Fitting a nanobody to a CheW-like domain

A tryptophan on one of the target's strands is the landmark of this site, a broad indole ring in a surface assembled from strands, loops and helical segments. The target is a CheW-like domain-containing protein from Desulfocapsaceae, possibly just one domain of it, and the binder is a 118-residue nanobody.

Target sequence: MSTLPQTSPEVAMIMANTPPIDGWNIYWLISKRQVEYILTDIAKLPPSAEHPHLERAQYQEEMLPVVSLEKHFGLEESTSVSSYRYIVTKSPTPEGKLVKAILRFSHPIRVRKLNFNSVTAQHTGLRENAAHILGAFTLPDNQLVIIPDIPGILQRS

Starting nanobody: QVQLVESGGGLVRPGGSLRLSCAASGSRGVFLFSGWYRQAPGKQRELVARINHDDDTEYADSVKGRFTISRDNAKNAVYLQMNSLKPEDTAVYYCNALSLADIIKFYWGQGTQVTVSS

Predicted starting complex, target first:
């Protein structure tokens, strides 16, 4: 006899810096475990050969690429942002390695517990054909929540 | 680039049935969800039915029990089976889909007319 327990992991929901798209408010979602640190300022450096289209920033003794999810996914970015903040993330690859990157954001982060009844099944099909999205779903009030494949995004930059 | 093409609309008597089809062309898309909206003259466009990648469905209250949305991934198509049609179902029906291919973008078809009258 076996059962698959249902879990409600803590996640960080980040409002995308983009106007609503066809009435949908876009949110990025990552696991709270992916959040290593939050920076209020960074010293940007020019791209490296590894990621020639991404700026870098120093975090501790590492030089990490700085990613705008909006730019990567072709979303219009709002020009009214007065300041950015930055999330140092750590993300597993399919091979099991941890990859670090800095995500740029402009809106407060909400930490929540969410029920992911069917999200994992969607990930398999999406990974093969999607623009580096592990999953996506909707919430009430026209919220479209997107789970980015951060390691995959870095391979394309 | 993706184009959505609706078909299957037409004139039908009350109580009749129609099956609408929406096929994506141009490239194989990855769609998180697809749906049908409708717009009657002088009214705002409203959601009729939506189906996500995981086959979860959502229906407007006015069509529950009469309409069924389904999809065929091999054909990259979504369908709306409309049974027990009423004059109030008369509208232009639009399919819509969210593409997650290279960019995140919503696509809309051009619409197909459904007319229910005696």
């Amino acid at each position: 006899m076996s059962t698959l327990p249902q879990t409600s992991p803590e996640v960080a929901m980040i409002m995308a810096n983009t106007p609503p798209i066809d009435g949908w408010n876009i949110y990025w979602l990552i696991s709270k475990r992916q959040v290593e640190y939050i920076l209020t300022d960074i010293a940007k450096l020019p791209p490296s050969a590894e990621h020639p289209h991404l700026e870098r920033a120093q975090y501790q003794e590492e030089m990490l690429p700085v990613v705008s999810l909006e730019k990567h996914f072709g979303l219009e970015e709002s020009t009214s942002v007065s300041s950015y903040r930055y999330i140092v993330t750590k993300s597993p690859t399919p091979e099991g390695k941890l990859v670090k990157a800095i995500l740029r954001f402009s809106h407060p982060i909400r930490v929540r517990k969410l029920n992911f009844n069917s999200v994992t099944a969607q990930h398999t099909g999406l990974r093969e054909n999607a623009a580096h999205i592990l999953g996506a779903f909707t919430l009430p009030d026209n919220q479209l929540v997107i789970i980015p494949d951060i390691p995959g995004i870095l391979q394309r930059s | 680039q993706v184009q959505l093409v609706e078909s299957g609309g037409g004139l039908v008597r009350p109580g009749g049935s129609l099956r609408l089809s929406c096929a994506a062309s141009g490239s194989r898309g990855v769609f998180l969800f697809s749906g049908w909206y409708r717009q009657a003259p002088g009214k705002q466009r409203e959601l009729v039915a939506r189906i996500n990648h995981d086959d979860d469905t959502e229906y407007a209250d006015s069509v529950k029990g009469r309409f069924t949305i389904s999809r065929d991934n091999a054909k990259n198509a979504v369908y709306l089976q409309m049974n027990s049609l009423k004059p109030e179902d008369t509208a232009v029906y639009y399919c819509n889909a969210l593409s997650l291919a290279d960019i995140i973008k919503f696509y809309w078809g051009q619409g197909t007319q459904v007319t229910v009258s005696s």

Every structure and binding outcome here is computed, and nothing has been measured. Residues are numbered sequentially along each chain, not by an antibody scheme. Each variant mutates the running best and is compared with it.

1. We begin with L32I in CDR1. The starting nanobody has no dependable docking, so Leu32 has no partner we can name. Grafting L32I onto it improves its predicted grip on the target, and the variant becomes the running best. The binder now settles into a pose, with Ile32 just brushing the target's Leu144. So light a contact hardly explains the gain; perhaps the β-branched side chain steadies the loop.

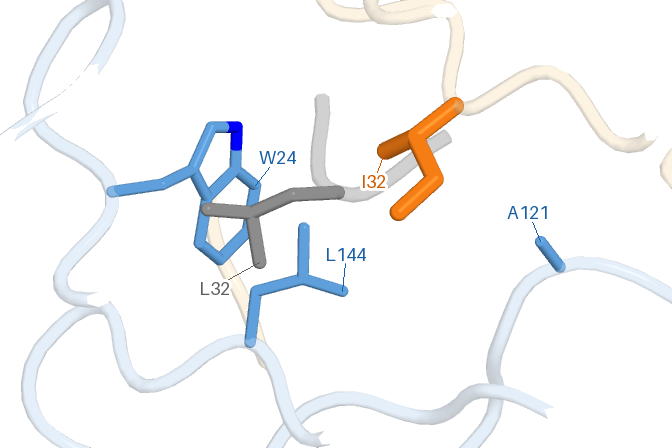
L32I near the target's Trp24, Ala121 and Leu144, with the old side chain gray, the new one orange and target residues blue, as in all the close-ups. Each close-up shows one of several predicted models, with close polar atoms joined by dashes; the text follows the consensus of the predictions, so the two can differ.

2. L98P replaces a CDR3 leucine that rests against the target's Leu144. It leaves the nanobody a weaker binder in the prediction, and Leu98 stays. The variant cannot be placed reliably. Proline shortens the hydrophobic side chain, removes a backbone NH and restricts the backbone, any of which could unsettle the base of CDR3.

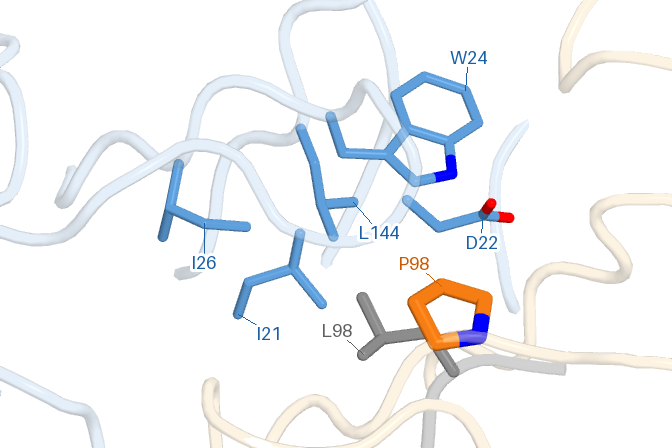
L98P with the target's Trp24, Ile26 and Leu144.

3. I32F puts a ring in place of the isoleucine that grazes the target's Leu144. The modelled interaction benefits, and this is the new running best. Phe32 lies against the target's Ala136, and the pose shifts. The binder's Ile103 now meets the target's Phe73 and Gly74, and its Trp108 hydrogen-bonds to the target's Asp22. Its Val30 and Ile104 leave the target's Leu126 and Ile133, respectively. A small alanine plausibly leaves room for a large flat ring, though the gain may belong to the whole reseating.

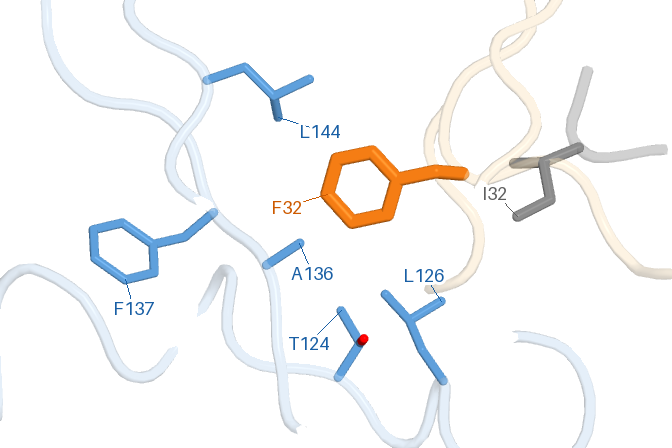
I32F among the target's Leu126, Ala136, Phe137 and Leu144.

4. R50M changes a CDR2 arginine that only skims the target's Trp24. Grafting it onto the running best greatly loosens the predicted grip, so it is discarded. No trustworthy pose remains. Methionine is long and flexible too, which suggests that the charged guanidinium matters, although the arginine's faint contact does not account for so large a loss.

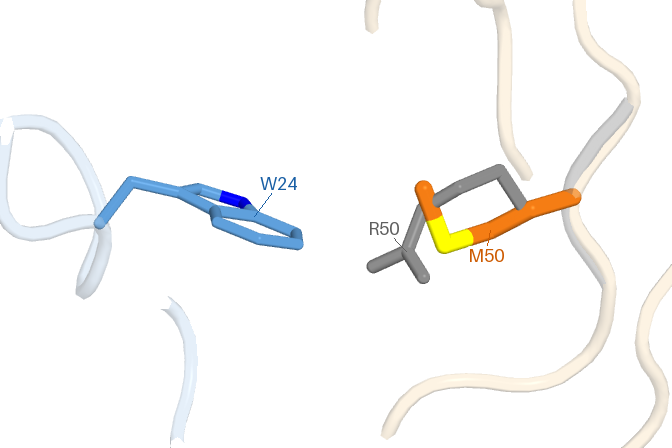
R50M beside the target's Trp24.

5. G29H/R50M repeats the methionine, in place of the arginine near the target's Trp24, and also replaces a CDR1 glycine that brushes the target's Asn129. The pair leaves the nanobody a far weaker binder by prediction, and neither mutation is kept. Again the docking is unresolved. R50M does this much alone, so we learn only that His29 does not rescue it.

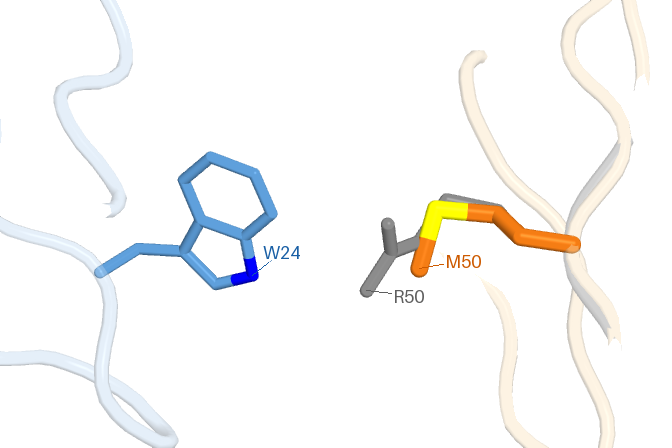
R50M, one mutation of the G29H/R50M pair, beside the target's Trp24.

6. R50Q tries a neutral polar side chain where the arginine skims the target's Trp24. The computed interaction suffers, and Arg50 remains. This time a pose survives: Gln50 keeps the faint touch on the tryptophan, and the binder's Phe32 even adds the target's Phe137. The contacts do not explain the loss. An amide may supply some of arginine's polar character while lacking its reach and charge.

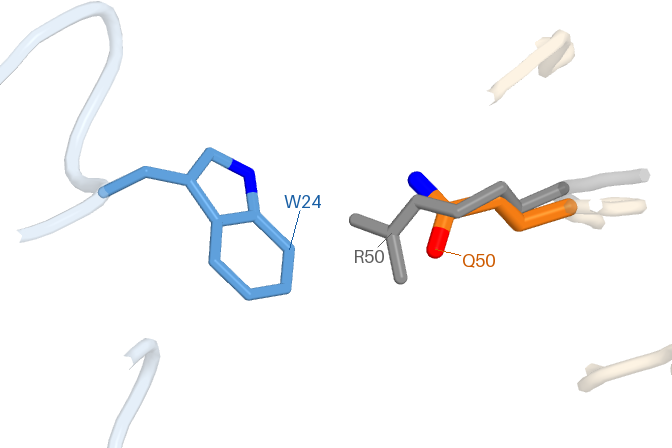
R50Q beside the target's Trp24.

7. D102E/I104F changes two CDR3 residues. Asp102 lightly contacts the target's His72, Phe73 and Ala131. Ile104 nestles among the target's Trp28, Phe73, Leu75 and Ile146, with a main-chain hydrogen bond to that phenylalanine. Adding the pair to the running best sharply loosens its predicted grip, and both are dropped. The variant has no credible docking. Crowding of the hydrophobic pocket is the natural suspect, but this pair cannot apportion the blame.

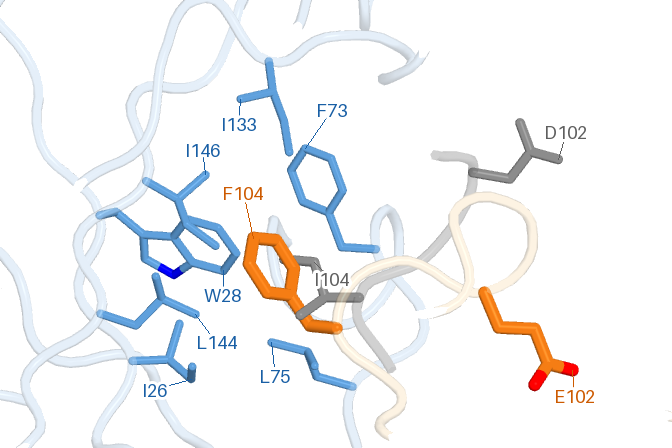
D102E/I104F with the target's Trp28, Phe73, Leu75, Ile133 and Ile146.

8. L100Y replaces the CDR3 leucine that leans on the target's Ile133. It is predicted to leave the nanobody a much weaker binder, so Leu100 is retained. The model no longer finds a convincing pose. Tyrosine is longer, more rigid and polar at its tip, and it probably cannot fit where leucine meets this target loop.

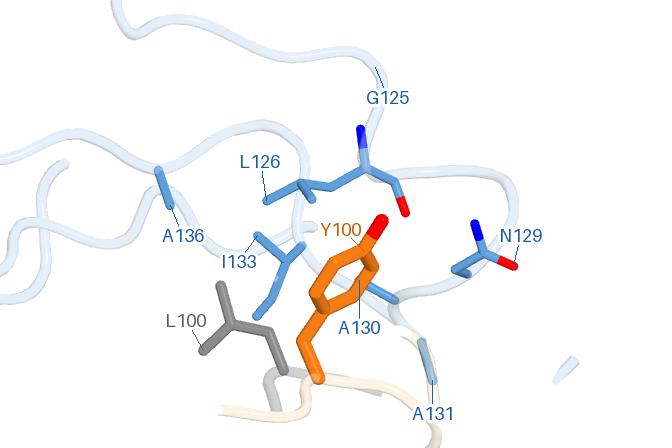
L100Y with the target's Leu126, Ala130, Ala131 and Ile133.

9. F32P removes the ring that lies on the target's Ala136. The predicted interaction suffers badly, and Phe32 stays. The pose shifts, taking Pro32 to the target's Val119. The binder's Phe33 abandons the target's Trp24 for its Ala136, Phe137 and Leu144. With the neighboring ring moving into the vacancy, the patch seems to favor an aromatic, but filling it this way costs CDR1 its register. Proline's backbone constraint may add to the damage.

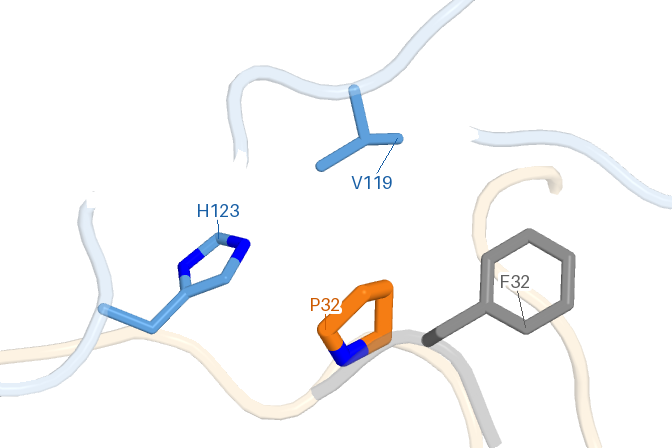
F32P near the target's Val119 and His123.

10. I104F now comes alone, replacing the isoleucine held by the target's Trp28, Phe73, Leu75 and Ile146. Grafting it onto the running best loosens the modelled grip, and it is set aside. The nanobody docks differently, with Phe104 against the target's Ser31, Arg33, Gln34, Pro92 and Leu98. The original pocket is presumably too tight for a ring. The loss is smaller than with D102E/I104F, so Glu102 may have added to that one.

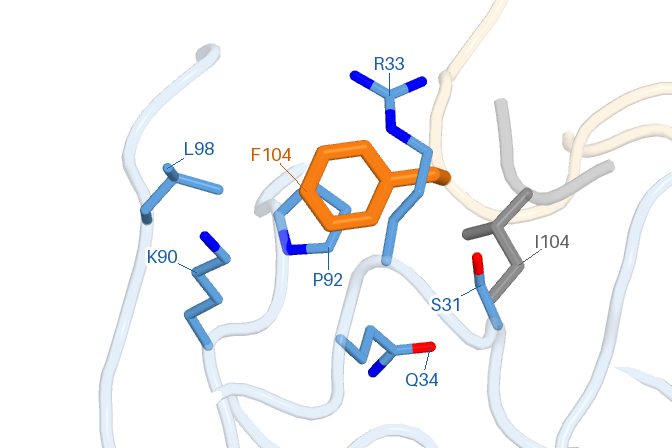
I104F with the target's Ser31, Arg33, Gln34, Pro92 and Leu98.

11. A101S adds a hydroxyl to a CDR3 alanine whose main chain hydrogen-bonds to that of the target's Ala131. The nanobody is expected to be about as good a binder as before, and the running best stands. Ser101 grazes the target's Phe73 and Ile133, the hydrogen bond is no longer seen, and the binder's Ile103 loses the target's Gly74. Either small residue seems acceptable, and that bond appears dispensable.

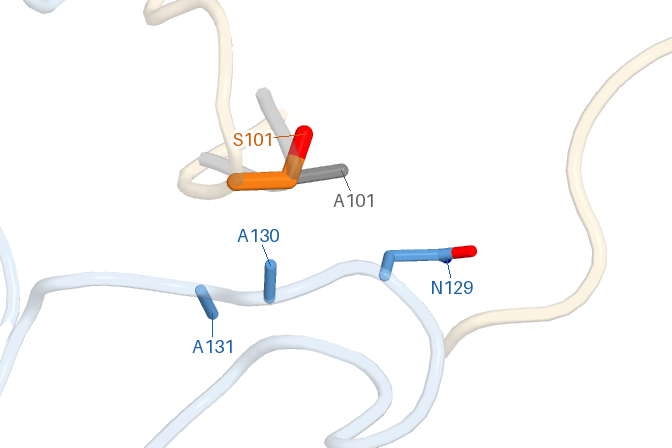
A101S beside the target's Asn129, Ala130 and Ala131.

12. F33Y adds a hydroxyl to the CDR1 ring that sits against the target's Trp24. The computed interaction suffers, so the tyrosine is not kept. Tyr33 makes no lasting contact with the target, and the binder's Ile103 again slips off the target's Gly74. There may be neither room nor a hydrogen-bond partner for the hydroxyl beside the indole.

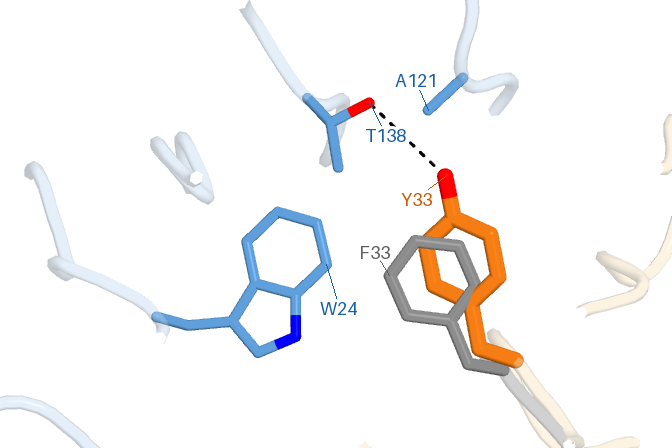
F33Y with the target's Trp24, Ala121 and Thr138.

13. D102P/F106L alters two CDR3 positions. Asp102 brushes the target's His72, Phe73 and Ala131, while Phe106 covers the target's Ile21, Asp22 and Trp24. Grafting the pair onto the running best improves its predicted grip, and both are carried forward. Pro102 still grazes the target's His72 and Phe73, and Leu106 keeps only the target's Asp22. The binder's Tyr37 takes over from Trp108 as hydrogen-bond partner to that aspartate, and its Phe32 gains the target's Phe137 and Thr138. Proline may stiffen the loop and leucine may permit closer seating, but neither can be credited alone.

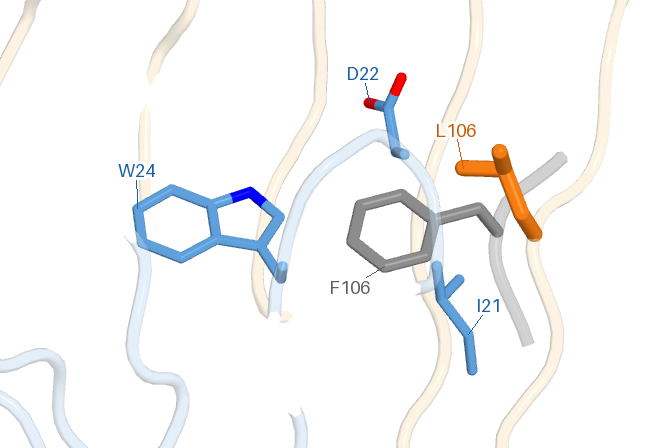
F106L, from the D102P/F106L pair, with the target's Ile21, Asp22 and Trp24.

14. R50S truncates the arginine, which in the current running best forms a salt bridge with the target's Asp22. It leaves the nanobody a far weaker binder in the model, and Arg50 stays. Ser50 has no steady partner and the pose shifts. The binder's His53 loses its hydrogen bond to the backbone of the target's Gln122, and its Ile104 loses the target's Ile146. Taken with methionine and glutamine, this suggests that the position needs both length and positive charge.

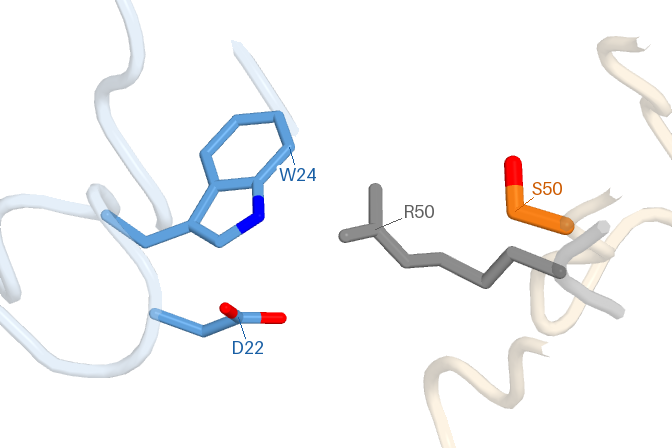
R50S with the target's Asp22 and Trp24.

15. R28W/L106E replaces a CDR1 arginine that grazes the target's Asn129 and the leucine resting on the target's Asp22. The predicted interaction suffers, and neither is kept. The binder's new Trp28 finds no stable contact. Glu106 lies against the target's Ile21 and Asp22 and hydrogen-bonds to the aspartate's backbone, but this brings two negative charges close together. The binder's Phe32 also loses the target's Phe137, and its Ala101 the target's Ala130. Repulsion is a plausible cause, though the tryptophan may share responsibility.

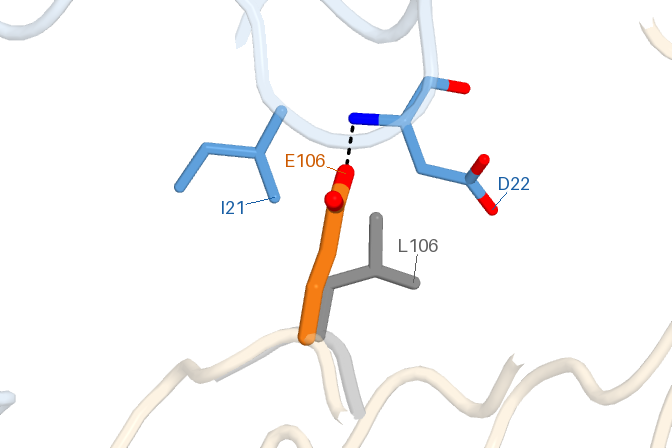
L106E, from the R28W/L106E pair, with the target's Ile21 and Asp22.

16. I104L swaps in an isomer of the residue seated among the target's Trp28, Phe73, Leu75 and Ile146. Grafting it onto the running best loosens the computed grip, so Ile104 remains. Leu104 keeps the main-chain hydrogen bond and the target's Leu75 and Ile146, but no longer packs against the two aromatic rings. The binder's Leu106 gains the target's Ile21, while its Ala101 loses the target's Ala131. Since leucine and phenylalanine both fall short, the pocket appears to select for shape as well as hydrophobicity.

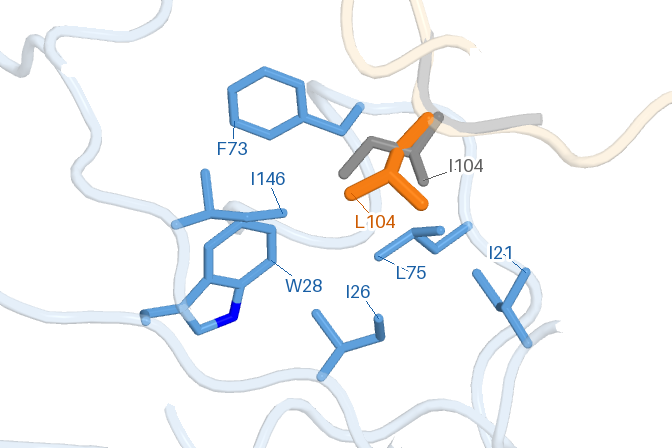
I104L among the target's Trp28, Phe73, Leu75 and Ile146.

17. F33I replaces the ring that now contacts the target's Trp24 and Thr138. It leaves the nanobody a stronger binder by prediction and becomes the running best. Ile33 keeps the tryptophan, the binder's Arg50 now lies against that indole too, and its Leu106 reaches the target's Ile21. Meanwhile Phe32 gives up the target's Phe137 and Thr138, and Arg50 loses its salt bridge, so that bridge cannot be the arginine's whole value. A compact, nonpolar side chain probably lets the binder close around the indole better than either aromatic does.

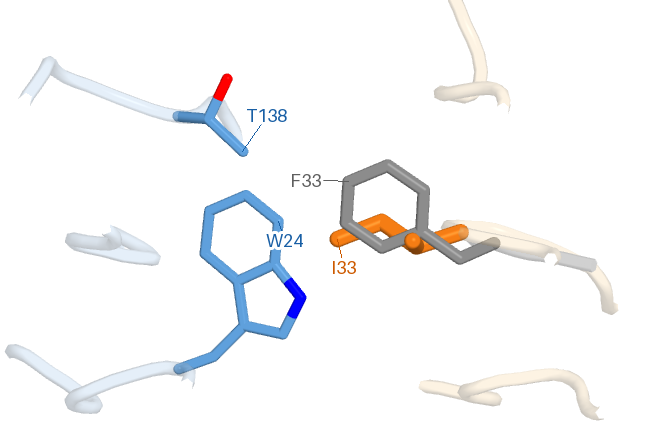
F33I with the target's Trp24 and Thr138.

18. R28G/N52L removes an arginine whose backbone now hydrogen-bonds to the target's Asn129, and changes a CDR2 asparagine that skims the target's Trp24 and Thr138. The modelled interaction is essentially unaffected, and the running best stands. Gly28 has no steady contact, while Leu52 settles against the tryptophan. The binder's Phe32 regains the target's Phe137, and Arg50 recovers its salt bridge. Gains and losses may cancel, or both mutations may matter little.

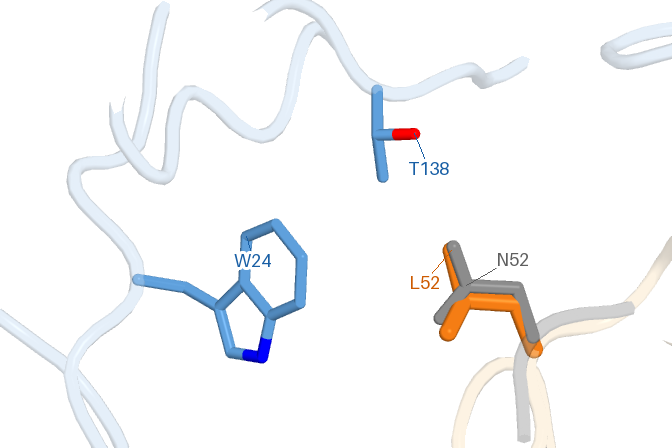
N52L, from the R28G/N52L pair, with the target's Trp24 and Thr138.

The best design overall is variant 17, which carries L32F/F33I/D102P/F106L relative to the start. It is predicted to bind far better than the starting nanobody, and its interface is modelled with confidence.

Final sequence: QVQLVESGGGLVRPGGSLRLSCAASGSRGVFFISGWYRQAPGKQRELVARINHDDDTEYADSVKGRFTISRDNAKNAVYLQMNSLKPEDTAVYYCNALSLAPIIKLYWGQGTQVTVSS

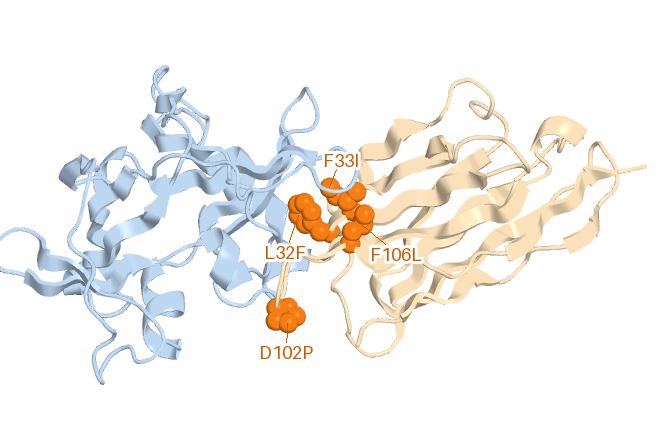
The final complex, with the target pale blue, the binder pale orange and the side chains that differ from the start as orange spheres.

The predictions favor a largely hydrophobic binder whose side chains are closely matched in shape. CDR3 should put isoleucine at 104, filling the target's pocket of Trp28, Phe73, Leu75 and Ile146 and hydrogen-bonding to the Phe73 backbone. Beside it, the binder's Ile103 covers the target's Phe73 and Gly74, its Leu100 meets the target's Leu126, and a small residue at 101 lies by the target's Ala130. Leucine is favored at 98, and Pro102 and Leu106 are favored as a pair.

In CDR1, the models prefer phenylalanine at 32, over the target's Ala136 and Leu144, and a compact aliphatic at 33, against the target's Trp24. CDR2 should keep Arg50 by the same indole, where it can also reach the target's Asp22. The binder's Tyr37 and Asn96 hydrogen-bond to that aspartate, and its His53 to the backbone of the target's Gln122, though none of these is tested by mutation.

The predictions argue against proline at binder positions 32 or 98, tyrosine at 33 or 100, phenylalanine or leucine at 104, and giving up the arginine at 50. More tentatively, they also disfavor an acidic side chain at 106, next to the target's Asp22.